# Recognition of a GNAT acetyltransferase by a minibinder

The target was a GNAT family acetyltransferase from Bacteroidota. Its site comprised a helix, a loop near the N-terminus and the C-terminal tail.

Target sequence: MNFKEFPQLTTSRLCLRKLEESDWECVSFLRSDKTVNHFVQRPNADTKEKAIQFIENINLKFKSNQILYWCISLENEQRMIGSICLWNFSEDRKTAEIGYDLDPDFQNNGIMDESMKVVLSFGFSHLGLKKVEAFTHSKNDNSIKLLRRNKFRLKEGRIDKDNLEIIIFEVDRPAMVQG

Starting minibinder, 74 residues: MKIKLKDGREVDDELKLKNGNTIVAEAIGTYIDEDGKEMLPAQAEKYYDKDGNLLAEDIFAYIDLSDLDEESLQ

Predicted structure:
């Protein structure tokens, strides 16, 4: 997986694009808002400087093949409204972790479902992934519903030893259509 | 649902392939690779052979635009 250009994806209503420094306000919001972060323990970015540092770190990790971090915007709009990423690749690069967040004002409109379907298809087909994992809080009902809708199943007998409230879902590469 | 291709033509959620098979997609995206080739990552709800037999449900597709039957392009 060695991209000269960031692998932008588009859908009928969404653009999944590279994170840019001009996105710092949305990054700051998504990483600091209490509703967005209710079920997640992660460093906040409640200043412009922290948000820009996050963006720089993400872009450095992209260049080193560690992450694909898509900024979600509505098509023909520049405003970032959320993110979806593939990261934490296995050594053989056949397994990755999926992560996502979305501005609450844009939830319940199928935006993350649409994003996830296209990202998973790209991951399994273009990246050659065999498995995608998702870690989510056991009480995060919306995340669990999204994962199950996208054919993830709970990984039996496995818990995150660092946080027992985190559960692990996985989806294996299904049969592919050769077109 | 309609998605706009790089050249301005559109595809719909029912995609006929040149081999005669049909994909009924739940979600369709576009990706332009490093060689300028337009690919369609998609979640296929239904996949049919040329005779209308159901081959698969709920599969991922990664369709080369060049494999679409011209009748699918608007």
């Amino acid at each position: 997986m060695n991209f000269k250009e960031f692998p932008q994806l588009t859908t009928s209503r969404l653009c999944l694009r590279k994170l840019e420094e001009s996105d710092w306000e949305c990054v700051s919001f998504l990483r600091s808002d209490k509703t967005v972060n209710h079920f997640v323990q992660r460093p906040n970015a409640d200043t412009k400087e922290k948000a820009i540092q996050f963006i720089e770190n993400i872009n450095l990790k992209f260049k080193s093949n560690q992450i694909l971090y898509w900024c979600i915007s509505l098509e023909n709009e520049q405003r970032m409204i959320g993110s979806i990423c593939l990261w934490n690749f296995s050594e053989d690069r056949k397994t990755a972790e999926i992560g996502y967040d979305l501005d609450p004002d844009f939830q319940n409109n199928g935006i993350m479902d649409e994003s996830m379907k296209v990202v998973l298809s790209f991951g399994f087909s273009h990246l050659g992934l065999k498995k995608v994992e998702a870690f989510t809080h056991s009480k995060n009902d919306n995340s669990i519903k999204l994962l199950r809708r996208n054919k993830f199943r709970l990984k039996e007998g496995r818990i995150d030893k660092d946080n027992l409230e985190i559960i692990i879902f996985e989806v294996d590469r299904p049969a592919m259509v050769q077109g | 649902m309609k998605i706009k291709l790089k050249d301005g033509r559109e595809v719909d959620d029912e995609l006929k392939l040149k081999n005669g098979n049909t994909i009924v997609a739940e979600a369709i995206g576009t990706y332009i690779d490093e060689d300028g080739k337009e690919m369609l990552p998609a979640q296929a709800e239904k996949y049919y052979d040329k005779d209308g037999n159901l081959l698969a449900e709920d599969i991922f597709a990664y369709i080369d635009l060049s494999d679409l039957d011209e009748e699918s392009l608007q």

All structures were predicted, and all changes in binding were computed from them rather than measured. Each mutant was made from, and compared with, the best design so far, called the reference.

## The strand beside the target's helix and tail

The mutant Ile59→Ala + Tyr62→Leu was predicted to bind more tightly and became the reference. Ala59 kept isoleucine's contact with target Val177 and added Ala175. Leu62 still rested on target Ser125 but gave up tyrosine's hydrogen bond to target His126, which now bonded to binder Tyr31. Smaller side chains may have let the strand settle against the tail, though neither mutation was tested alone.

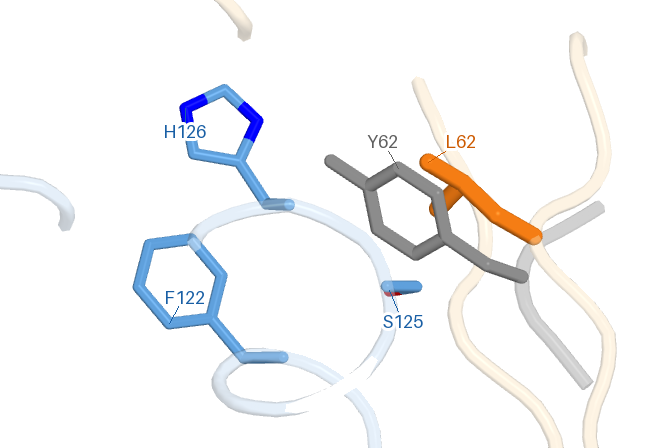
Tyr62→Leu beside target Phe122, Ser125 and His126, with the old side chain gray, the new one orange and target residues blue. The close-ups each come from a single predicted structure, whose polar contacts are dashed; some don't hold up in repeat predictions, and the text doesn't count them.

Gln43→Tyr + Phe60→Leu underperformed badly in silico. In the reference, Gln43 hydrogen-bonded to the backbone of target Lys117, while Phe60 lay against target Leu120, Ser121, Phe124, Pro174 and Met176. The mutant could not be placed reliably on the target, and the loss could not be assigned to either mutation.

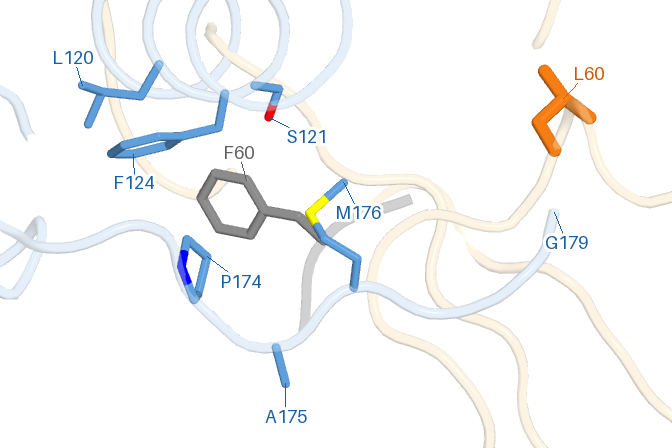
Phe60→Leu, overlaid on the reference pose, near target Leu120, Ser121, Phe124 and Pro174.

## The binder's first strand

Ile3→Ala was predicted to bind far more weakly. Isoleucine had leaned on target Thr11 and Ser12, whereas alanine made no lasting contact, probably because a methyl group was too short. New interactions from neighboring binder residues, including a salt bridge from Lys4 to target Glu75, did not compensate.

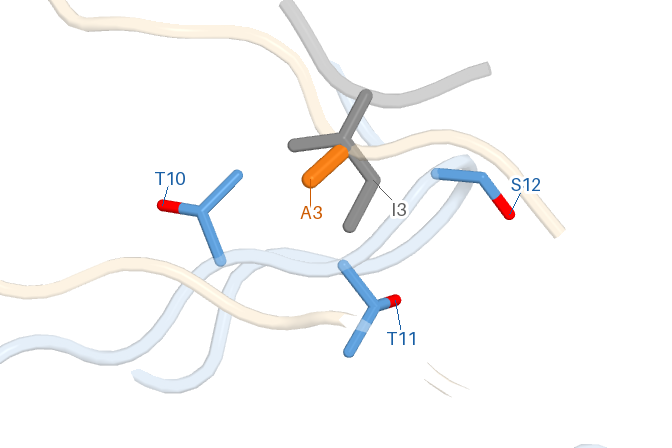
Ile3→Ala beside target Thr10, Thr11 and Ser12.

Ile3→Met also fell far below the reference in silico. Methionine still reached target Thr11 and Ser12, but binder Glu26 and Ala27 lost hold of target Lys117, breaking a salt bridge, while binder Ile28 met Lys117 and Val118. Isoleucine's branched shape may have mattered for seating the surrounding strands.

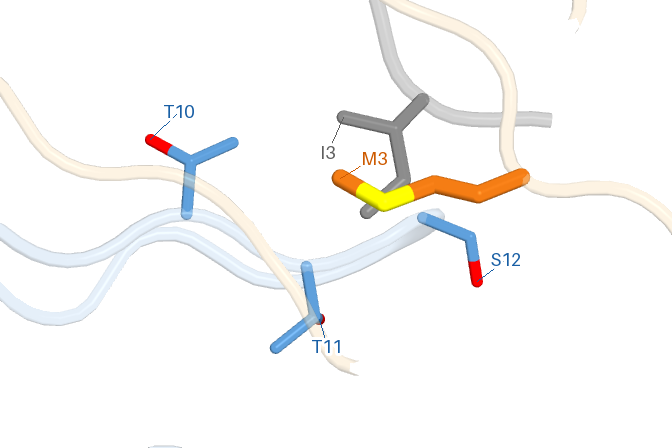
Ile3→Met with target Thr10, Thr11 and Ser12.

## Around the end of the target helix

With Lys4→Arg + Asp33→Tyr, predicted binding was much weaker. Neither lysine nor arginine at position 4 engaged the target steadily. Tyr33, unlike the aspartate, touched target His126 and hydrogen-bonded to it. The contacts did not explain the loss.

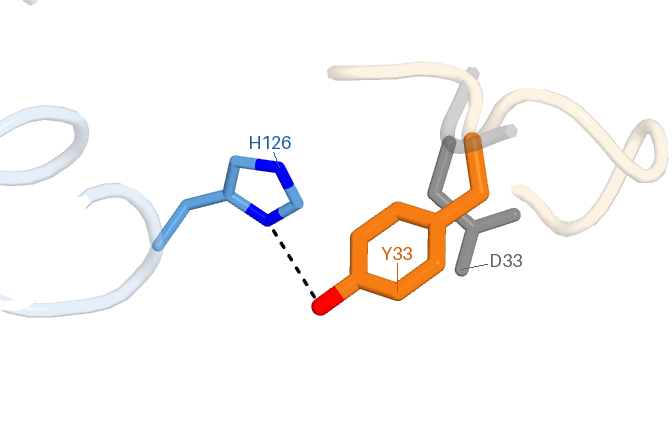
Asp33→Tyr next to target His126.

Ala61→Tyr underperformed by a wide margin in silico. Alanine had only grazed target Met176 and Val177, and the mutant's binding arrangement was uncertain. There may have been no room for an aromatic ring where the strand ran beside the tail.

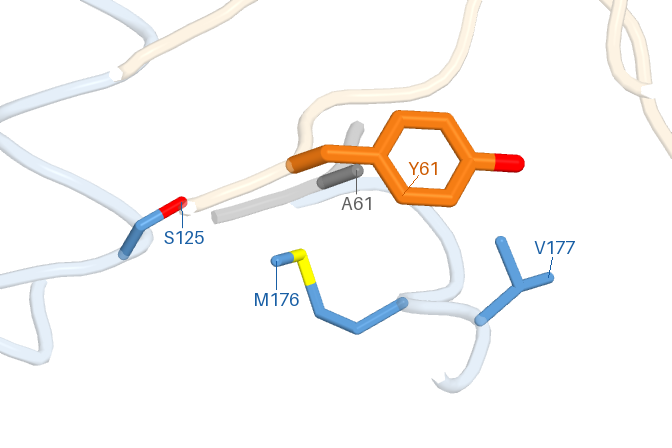
Ala61→Tyr near target Ser125, Met176 and Val177.

Tyr31→Gly + Asp67→Ser was predicted to bind much more weakly. Tyr31 had covered target Leu9, Phe122 and His126, while Asp67 merely brushed target Gly179. Removing the ring and putting flexible glycine in a strand seemed the likelier cause, but the mutations came together and yielded no dependable complex.

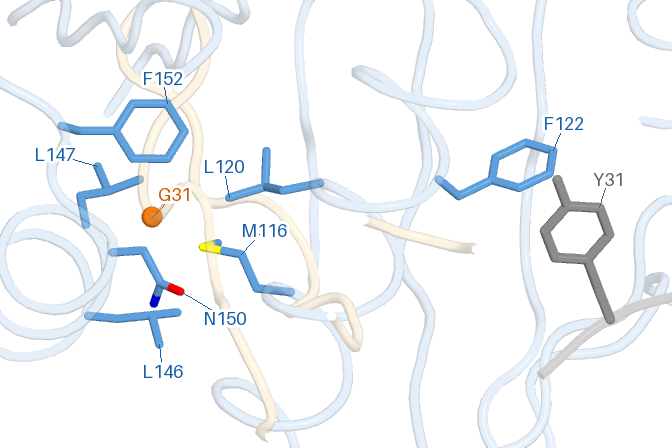
Tyr31→Gly, overlaid on the reference pose, with target residues including Met116, Leu120 and Phe122.

The single mutant Leu62→Ile underperformed in silico. Isoleucine retained leucine's contact with target Ser125 and added His126, so lost packing did not account for the result. Branching next to the backbone may have fitted less comfortably here.

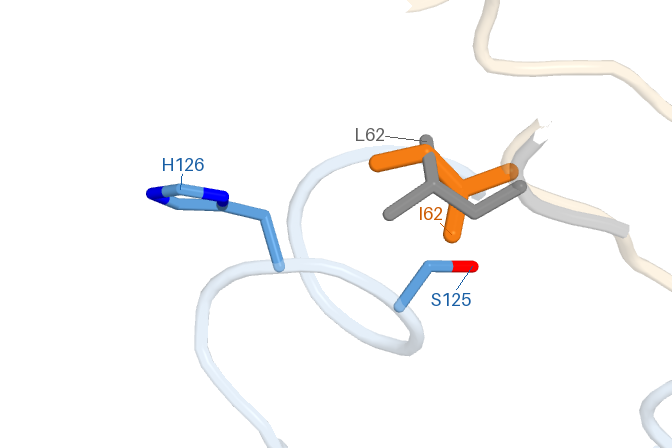
Leu62→Ile beside target Ser125 and His126.

## The target's N-terminal loop and the adjoining helix face

For Ile3→Ser + Gln43→Glu, the prediction was far weaker binding. No trustworthy complex emerged. Serine may have been too small to replace isoleucine against target Thr11 and Ser12, as alanine seemed to be. Glutamate, despite a charge complementary to target Lys117, lacked glutamine's amide donor for that residue's backbone. Either change could have contributed.

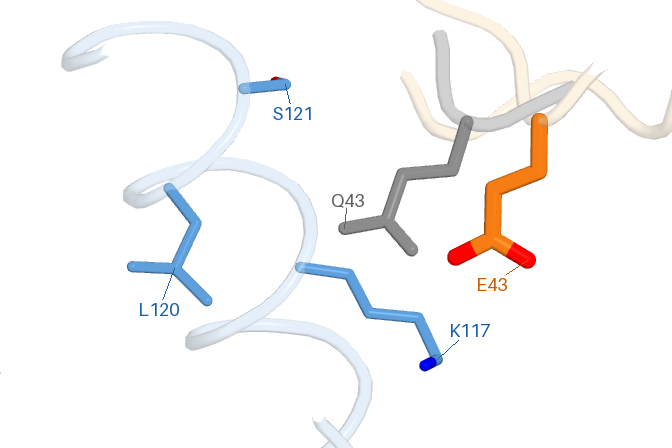
Gln43→Glu near target Lys117, Leu120 and Ser121.

Met1→Gln + Gly29→Asn underperformed severely in silico. Both original loop residues had made only glancing contacts, Met1 with target Ser12 and Gly29 with target Thr10 and Val118. The mutant's placement was unresolved. The loop may have needed glycine's small size or backbone freedom, although that mutation was not isolated.

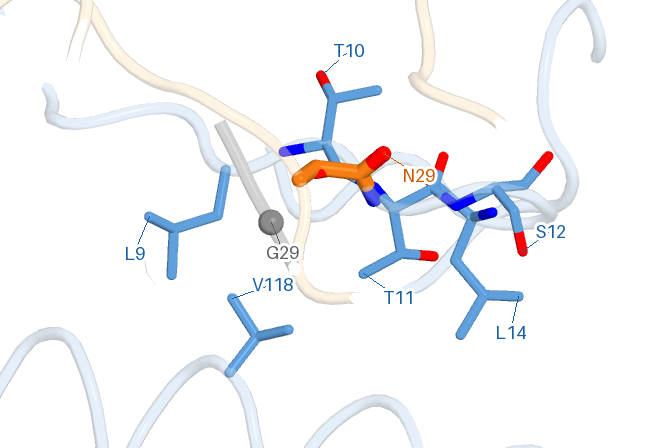
Gly29→Asn, overlaid on the reference pose, near target Leu9, Thr10, Thr11 and Val118.

Lys2→Ser was predicted to bind far more weakly. Lysine and serine alike only skimmed target Ser12, leaving the large drop unexplained by the contacts.

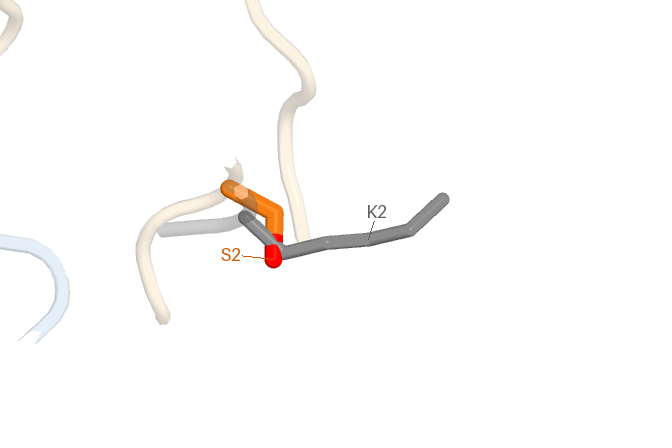
Lys2→Ser, with no target residue close enough to be drawn.

Tyr31→Phe + Gln43→Lys underperformed the reference in silico. Phe31 preserved the ring's contacts with target Leu9, Phe122 and His126, without the hydrogen bond to His126. Lys43 lost glutamine's hold on target Lys117, and the salt bridge from binder Glu26 to that residue also disappeared. Repulsion between the two lysines was a plausible contributor.

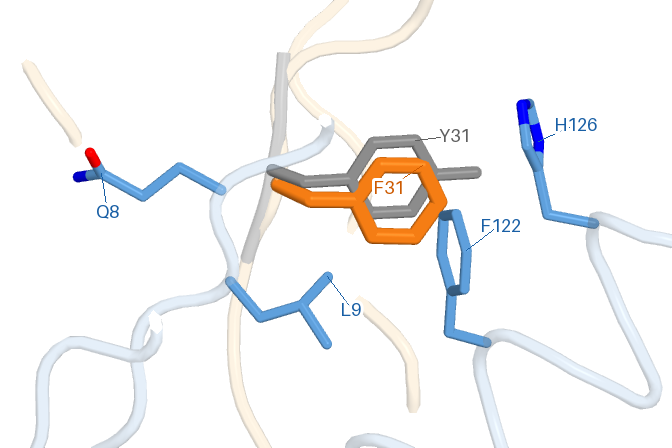
Tyr31→Phe among target Gln8, Leu9, Phe122 and His126.

## Along the helix and its junction with the tail

Phe60→Gln outperformed the reference in silico and replaced it. Glutamine gave up the ring's contacts with target Leu120 and Phe124 but hydrogen-bonded to both the side chain and backbone of target Ser121. It still lay against target Pro174 and Met176, and its backbone stayed paired with Ala175 and Val177. Well-placed polar bonds apparently outweighed the lost hydrophobic contact.

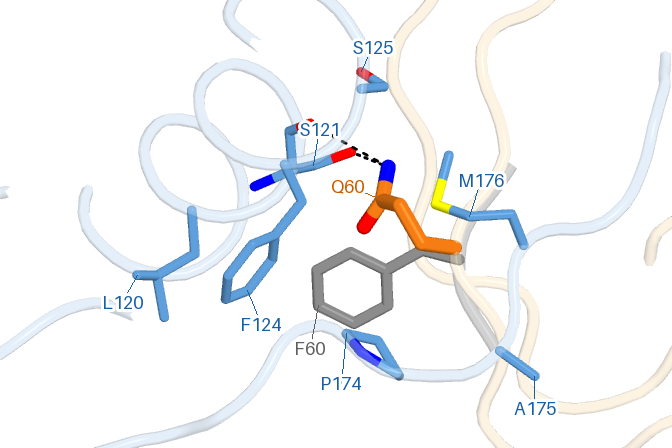
Phe60→Gln amid target Leu120, Ser121, Phe124, Pro174 and Met176.

Ile28→Leu + Gln43→Trp left predicted binding about the same and was not carried forward. Position 28 remained at the fringe, near target Thr11. Trp43 kept the hydrogen bond to the backbone of target Lys117 and spread onto Leu120, Asn150 and Lys151. An indole can donate a hydrogen bond much as an amide does, which may explain the tolerance, but the pair brought no net gain.

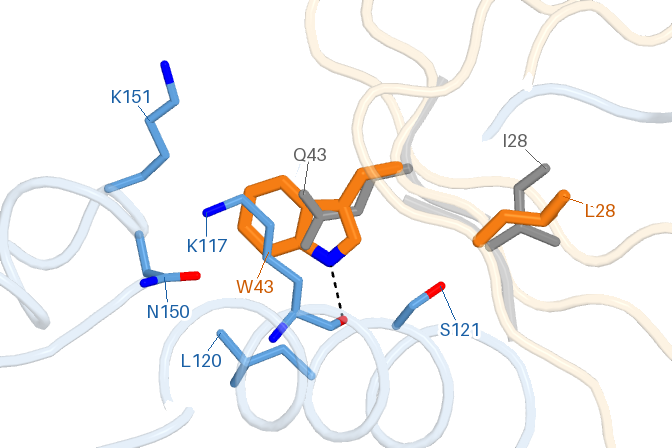
Gln43→Trp and Ile28→Leu, with target Lys117, Leu120, Asn150 and Lys151.

Gln60→Pro was predicted to bind much more weakly. Proline still touched target Ser121, Pro174 and Met176, but the hydrogen bonds to Ser121 and the backbone bond to Ala175 were gone. Binder Gln43 also lost its bond to target Lys117. Proline has no backbone NH, so it probably disrupted the pairing between strand and tail.

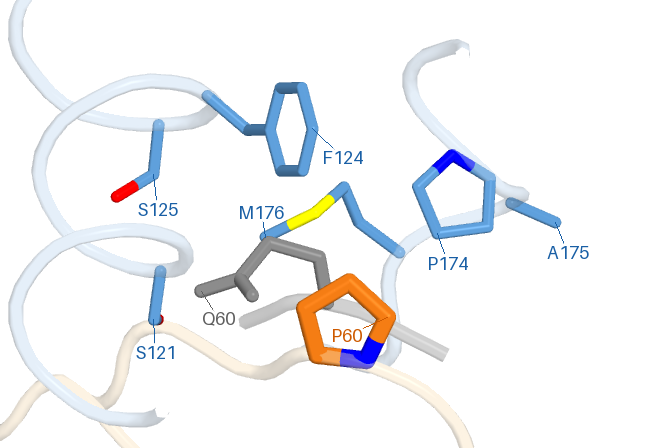
Gln60→Pro near target Ser121, Pro174, Ala175 and Met176.

Tyr31→Phe + Gln60→Ile was predicted to bind more tightly, and both mutations were kept. Ile60 traded the bonds to target Ser121 for contacts with Phe124, Ser125 and Arg173, while retaining Pro174, Met176 and the backbone pairing. Its branched, strand-favoring side chain may have suited this partly hydrophobic junction. Phe31 again held the ring's contacts without bonding to target His126, and binder Pro41 now met target Phe122. Neither mutation could be credited alone, but the result suggested that Lys43 had been the liability in the earlier Phe31 mutant.

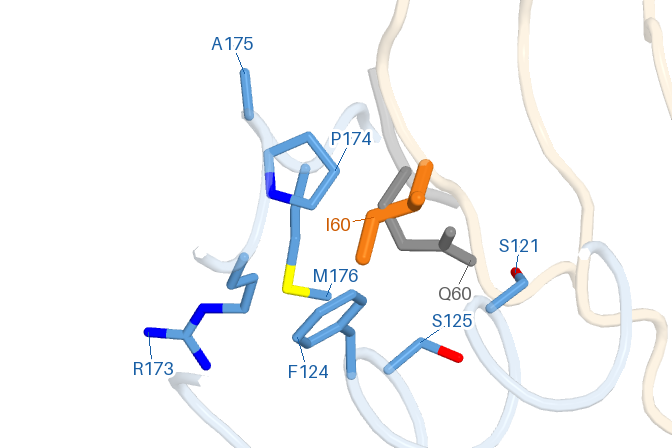
Gln60→Ile among target Phe124, Ser125, Arg173, Pro174 and Met176.

## The interface as a whole

The best design carried Tyr31→Phe + Ile59→Ala + Phe60→Ile + Tyr62→Leu. It was predicted to bind far more tightly than the starting design, through a confidently modelled interface.

Final sequence: MKIKLKDGREVDDELKLKNGNTIVAEAIGTFIDEDGKEMLPAQAEKYYDKDGNLLAEDAIALIDLSDLDEESLQ

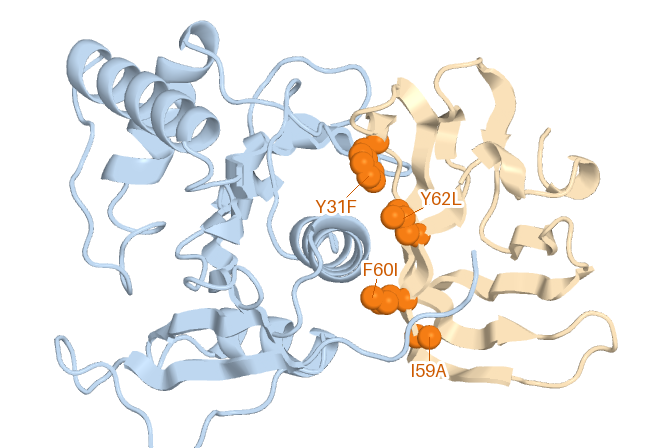
The final complex, with the target pale blue, the binder pale orange and side chains that differ from the start as orange spheres.

The predictions favored a binder strand paired with the target's tail, with the backbone of position 60 bonded to target Ala175 and Val177. Glutamine served well there, as did isoleucine alongside Phe31, and the preferred neighbors were alanine at 59 and 61 and leucine at 62. Elsewhere they favored isoleucine at 3 against the target's N-terminal loop and an aromatic ring at 31 over target Leu9, Phe122 and His126. Target Lys117 was best met by a neutral hydrogen-bond donor at binder position 43, glutamine or tryptophan, and by a salt bridge from binder Glu26.

The predictions disfavored proline at 60, tyrosine at 61, isoleucine at 62, serine at 2 and every tested replacement of Ile3. Charged residues at 43, glycine at 31, tyrosine at 33 and loss of Gly29 also looked best avoided, although that evidence came only from double mutants.